# Designing an antibody Fv against a Mycobacteriales DNA-binding protein

The chemical problem at this site is how to cover a mixed surface. Its helices and loops present small hydrocarbon side chains among charged groups and exposed backbone, so a binder must bury the nonpolar parts without leaving polar atoms stranded. The target is a DNA-binding protein from Mycobacteriales, possibly just one domain of it.

Target sequence: MDIRQDLLAAGPTVPLWPTAGNAVGASRSTTYALAQRGEFPAKVLRLGSSYRVVTADLLALLRIENTAA

Starting Fv: VH: EVQLQQSGAELVRAGSSVKMSCKASGYEFTVYPMNWVKQRPGQGLEWIGYIVPALGIIKYNEKFKGKTTLTVDKSSSTAYMQLRSLTSEDSAVYFCARDEYRFGSYKFAYWGQGTTLTVSS VL: DIQMTQTTSSLSASLGDRVTISCRASQDISKKLNWYQQKPDGTVSLLIYYASNLQSGVPSRFSGSGSGTDYSLTISNLEQEDIATYFCQQTYRLPATFGGGTKLEIK

All structures and binding outcomes here come from computation, not from experiment. Binder residues carry H: for the heavy chain or L: for the light chain, and unprefixed residues belong to the target. Numbering runs sequentially along each chain rather than following an antibody scheme. Each step tests a mutation on the running best and is judged against it.

## Heavy-chain contacts with Arg63 and the Gly25 loop

Step 1 is H:Y50N, and predicted affinity is much lower. H:Tyr50, in CDR-H2, lies against Arg63, whereas with asparagine the model cannot place the antibody reliably. A broad aromatic ring is a good partner for arginine, and a short amide probably cannot cover the same surface.

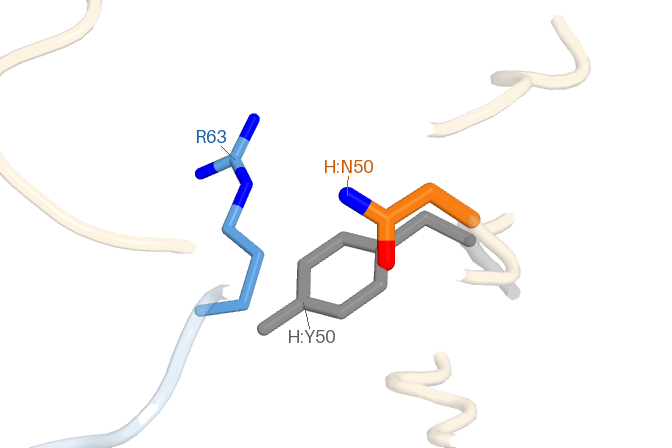
H:Y50N beside Arg63, with the old side chain in gray, the new one in orange and target residues in blue. These views use one predicted model apiece and draw its polar contacts as dashes; the text goes by what most predictions agree on, which may be fewer bonds.

With H:T30K, in step 2, the modelled interface deteriorates sharply. H:Thr30, in CDR-H1, hydrogen-bonds to the backbone of Val24 and Gly25, and the lysine variant has no dependable binding geometry. Threonine holds its hydroxyl close to its own main chain, a short reach that a long, flexible lysine is unlikely to reproduce.

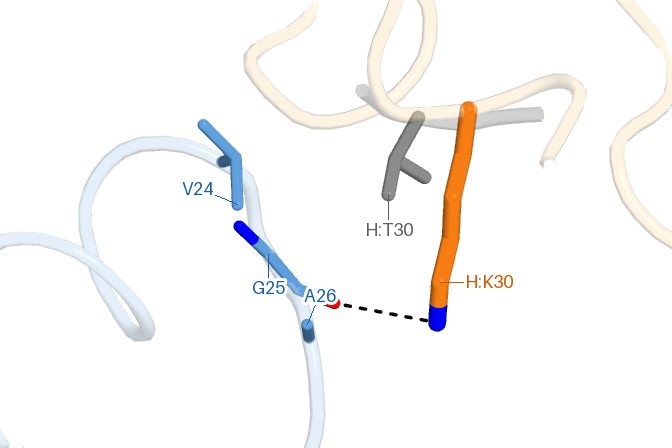
H:T30K next to Val24, Gly25 and Ala26.

Step 3, H:D99N, is expected to give a far weaker binder. H:Asp99, in CDR-H3, forms a salt bridge with Arg63, and after the change the arrangement of the complex is uncertain. Asparagine is nearly the same size but neutral, which suggests that the charge itself matters.

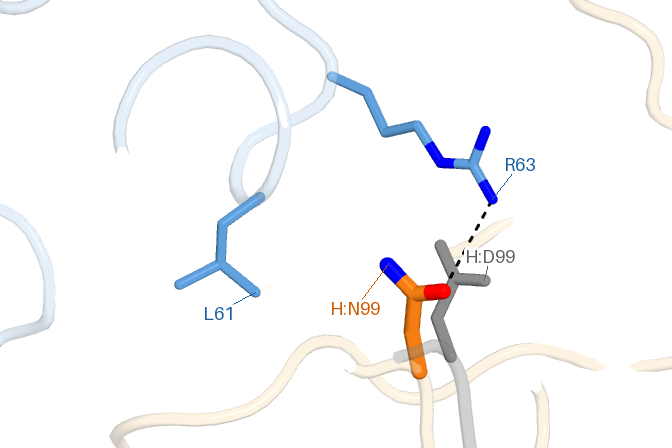
H:D99N with Leu61 and Arg63.

## CDR-H1 and the surface around Pro41

H:Y32H, in step 4, makes the design less likely to bind, by the model. H:Tyr32 rests on Pro41, while histidine only grazes Pro41 and Leu61. Proline rings sit well against aromatic faces, and the smaller, more polar imidazole seems to fill this space less well.

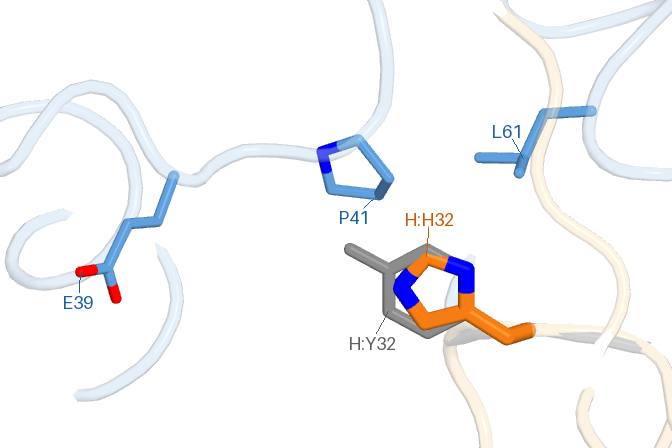
H:Y32H near Glu39, Pro41 and Leu61.

Step 5 introduces H:V31W, and predicted affinity falls steeply. H:Val31 contacts the nonpolar side chains of Val24 and Pro41, but the tryptophan variant finds no convincing placement. Its indole is hydrophobic too, so the likely problem is bulk.

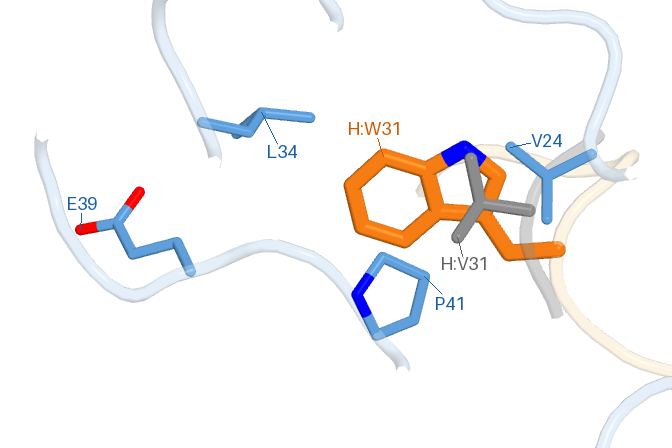
H:V31W among Val24, Leu34, Glu39 and Pro41.

In step 6, H:E28D leaves the modelled interface much worse. H:Glu28 leans on the target's Thr30, and with aspartate the docking becomes unreliable. The charge is unchanged, so the shorter reach may be responsible, though this modest contact hardly explains so large a loss.

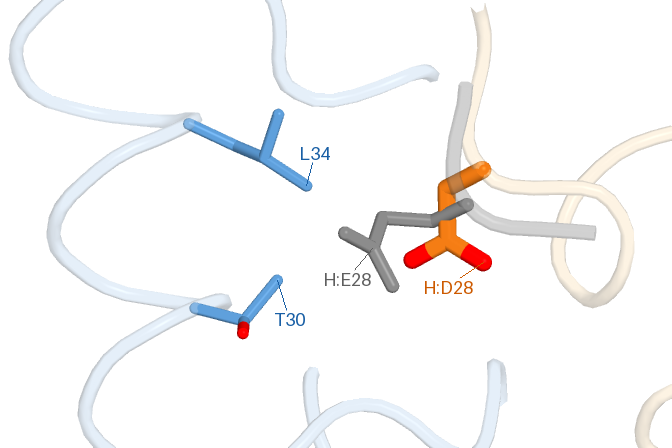
H:E28D near the target's Thr30 and Leu34.

Step 7 tries H:V31I, and predicted affinity is higher. Isoleucine touches Val24 and Pro41 just as valine does, so no new partner accounts for the gain. One extra carbon plausibly fills the nonpolar space more snugly, where tryptophan would overfill it. H:V31I joins the running best.

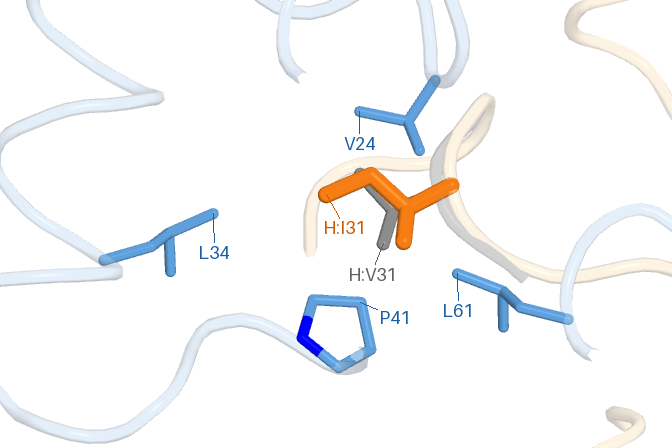
H:V31I among Val24, Leu34, Pro41 and Leu61.

## The CDR3 loops, the C-terminal region and Pro41

After H:Y101S, in step 8, the design is expected to be a much weaker binder. H:Tyr101, in CDR-H3, lies across Asp57 and Ala60 on a target helix, and the serine variant has no well-defined bound position. Serine keeps a hydroxyl but lacks the ring, which probably supplies both reach and contact area.

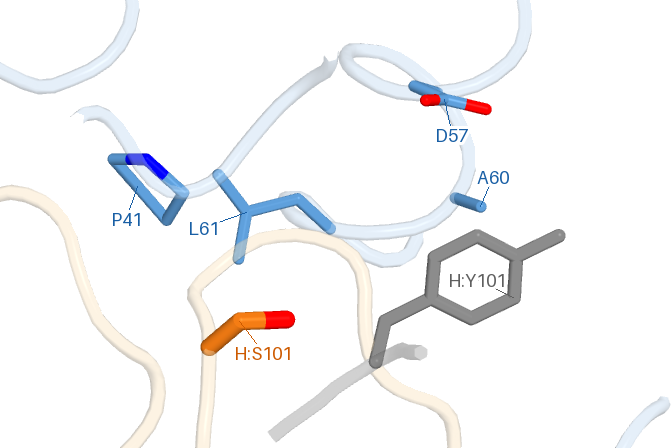
H:Y101S, laid onto the earlier design's pose, with Pro41, Asp57, Ala60 and Leu61.

Step 9 moves to CDR-L3 with L:A96I, and the modelled interface deteriorates markedly. L:Ala96 only brushes Ala69, and isoleucine makes an equally faint contact with Arg63 instead. Meanwhile H:Tyr106 loses its hydrogen bond to Asn66 and its contacts with Ala68 and Ala69. The larger side chain appears to disturb how the target's tail sits between the two chains.

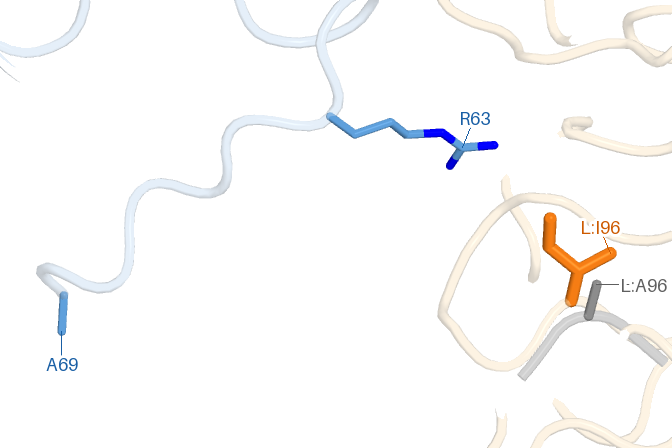
L:A96I with Arg63 and Ala69.

H:Y32W, in step 10, brings much lower predicted affinity. The tyrosine's contact with Pro41 gives way to a complex that the model cannot settle. Together with the histidine result, this suggests that aromatic character is not enough and that the ring must also have the right size and shape.

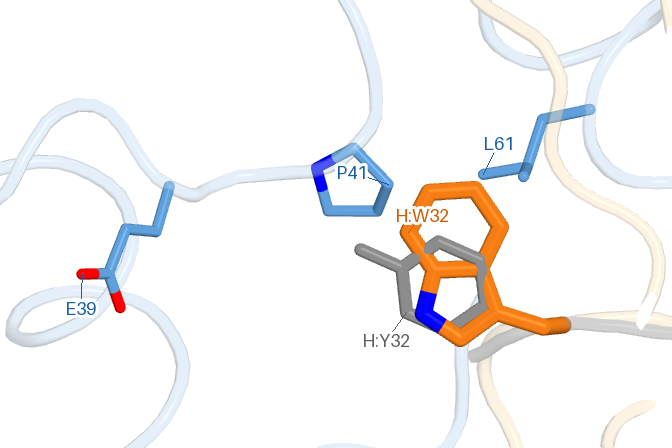
H:Y32W near Glu39, Pro41 and Leu61.

Step 11 is H:Y106D, which the model finds far less likely to bind. H:Tyr106, in CDR-H3, hydrogen-bonds to Asn66 and the Ala60 backbone while nestling against Ala60, Arg63, Ala68 and Ala69. With aspartate, no trustworthy arrangement emerges. Even with an arginine nearby, a small acid seems a poor substitute for a ring that provides both packing and hydrogen bonding.

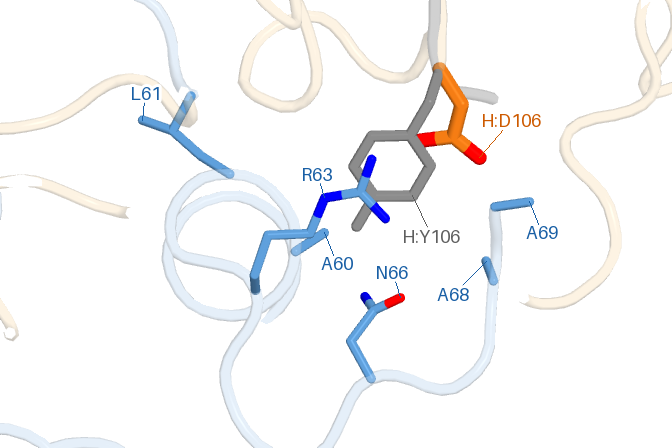
H:Y106D, laid onto the earlier design's pose, with Ala60, Arg63, Asn66, Ala68 and Ala69.

H:Y106Q, in step 12, is expected to bind far more weakly too. Glutamine is longer than aspartate, uncharged and able to hydrogen-bond, yet the placement is again uncertain. What both replacements lack is the rigid ring, which probably fills the space among the alanines and aims the hydroxyl.

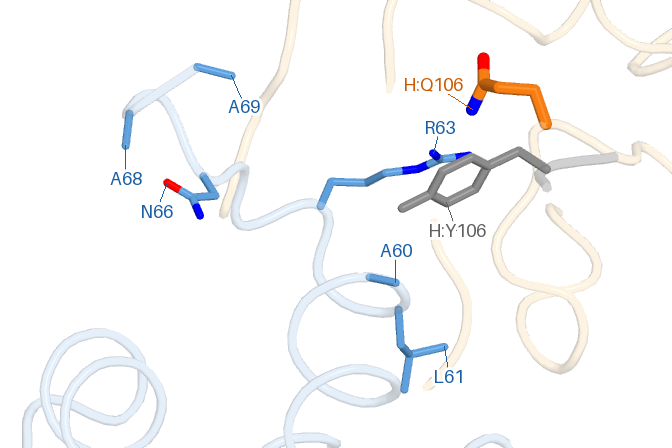
H:Y106Q with Ala60, Arg63, Asn66, Ala68 and Ala69.

## CDR-H2 and its neighbor CDR-H1

With H:A54S, in step 13, the modelled interface improves. Serine retains the alanine's contact with Val24 and adds a hydrogen bond to the Ala23 backbone, while H:Thr30 gains packing against Gly25. A small hydroxyl seems well suited here because it satisfies exposed backbone with little added bulk. The running best now carries H:V31I and H:A54S.

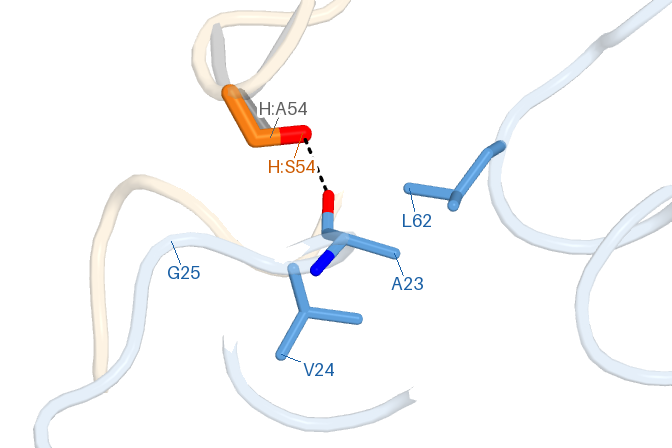
H:A54S beside Ala23, Val24, Gly25 and Leu62.

Step 14 makes H:L55M, and predicted affinity is lower. H:Leu55 sits among Ile3, Leu62 and Ile64, with its backbone hydrogen-bonded to Arg4. Methionine keeps all of this and also leans on Arg4. Nearby, H:Ile57 gains contact with Ile64, but H:Thr30 loses its packing against Gly25. The contacts do not clearly explain the decline, although branched leucine may fit this hydrophobic cluster better than a flexible chain.

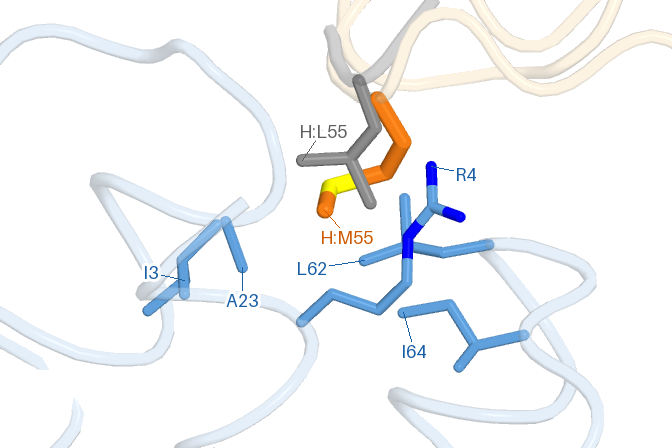
H:L55M among Ile3, Arg4, Leu62 and Ile64.

By the model, H:Y32V in step 15 makes binding much less likely. In the running best, H:Tyr32 contacts both Pro41 and Leu61, whereas the valine variant cannot be positioned with any certainty. Valine is nonpolar but presumably too short. With histidine and tryptophan also faring worse, the position appears to be closely fitted to tyrosine.

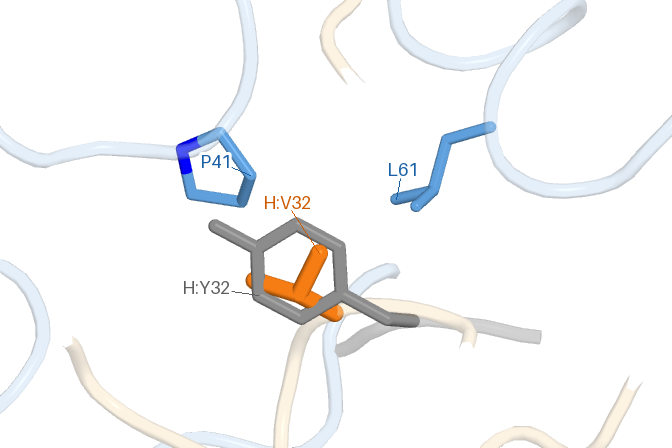
H:Y32V with Pro41 and Leu61.

Step 16, H:P53I, is expected to give a much stronger binder. Neither proline nor isoleucine at this CDR-H2 position keeps a lasting contact with the target. Elsewhere, H:Ile31 now reaches Leu34, while H:Thr30 loses its packing against Gly25 and H:Leu55 loses its backbone hydrogen bond to Arg4. These shifts do not account for the size of the gain. The effect is probably indirect: replacing proline frees the backbone and may let CDR-H2 and CDR-H1 settle differently. H:P53I enters the running best.

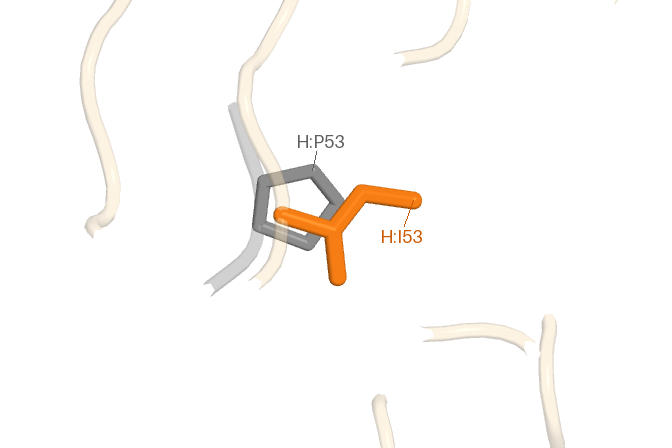
H:P53I, with no target residue close enough to be drawn.

## The complete interface

The best design overall combines H:V31I, H:A54S and H:P53I with the original light chain. Its predicted affinity is much higher than that of the starting Fv, and its interface is modelled with confidence.

Final Fv: VH: EVQLQQSGAELVRAGSSVKMSCKASGYEFTIYPMNWVKQRPGQGLEWIGYIVISLGIIKYNEKFKGKTTLTVDKSSSTAYMQLRSLTSEDSAVYFCARDEYRFGSYKFAYWGQGTTLTVSS VL: DIQMTQTTSSLSASLGDRVTISCRASQDISKKLNWYQQKPDGTVSLLIYYASNLQSGVPSRFSGSGSGTDYSLTISNLEQEDIATYFCQQTYRLPATFGGGTKLEIK

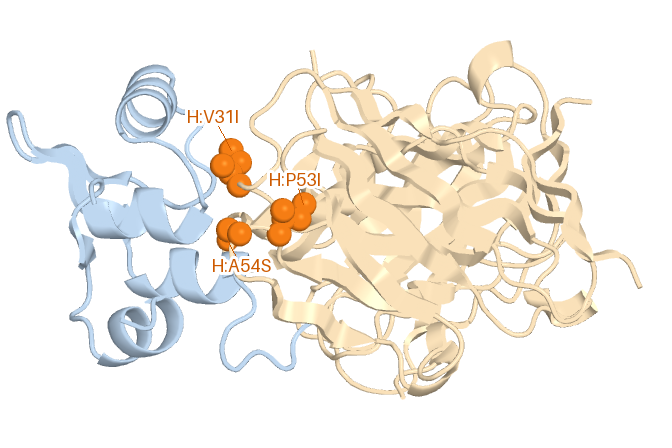
The whole final complex, with the target in pale blue, the binder in pale orange and the side chains changed by H:V31I, H:P53I and H:A54S as orange spheres.

## What this target wants from a binder

Around Arg63 and the adjoining helix, the predictions favor a negative charge at H:Asp99 and aromatic rings at H:Tyr50, H:Tyr101 and H:Tyr106. L:Thr91 and L:Leu94 hold the target's tail through backbone hydrogen bonds to Ala69 and Thr67, respectively, though neither position is tested here. Beside them, the small L:Ala96 is preferred to isoleucine.

On the nonpolar surface, the predictions favor closely fitted side chains: H:Ile31 against Val24, Leu34 and Pro41, H:Tyr32 on Pro41, and H:Leu55 among Ile3, Leu62 and Ile64. The backbone from Ala23 to Gly25 suits the short hydroxyl side chains of H:Thr30 and H:Ser54. H:Glu28 is preferred to the shorter aspartate, and H:Ile53 to proline despite lying away from the target.

The predictions argue against neutralizing the salt bridge, trading interface tyrosines for smaller residues, putting lysine at H:30, or forcing tryptophan into H:31 or H:32. Where they favor change, it is a small addition to an existing contact or a substitution just behind the binding surface.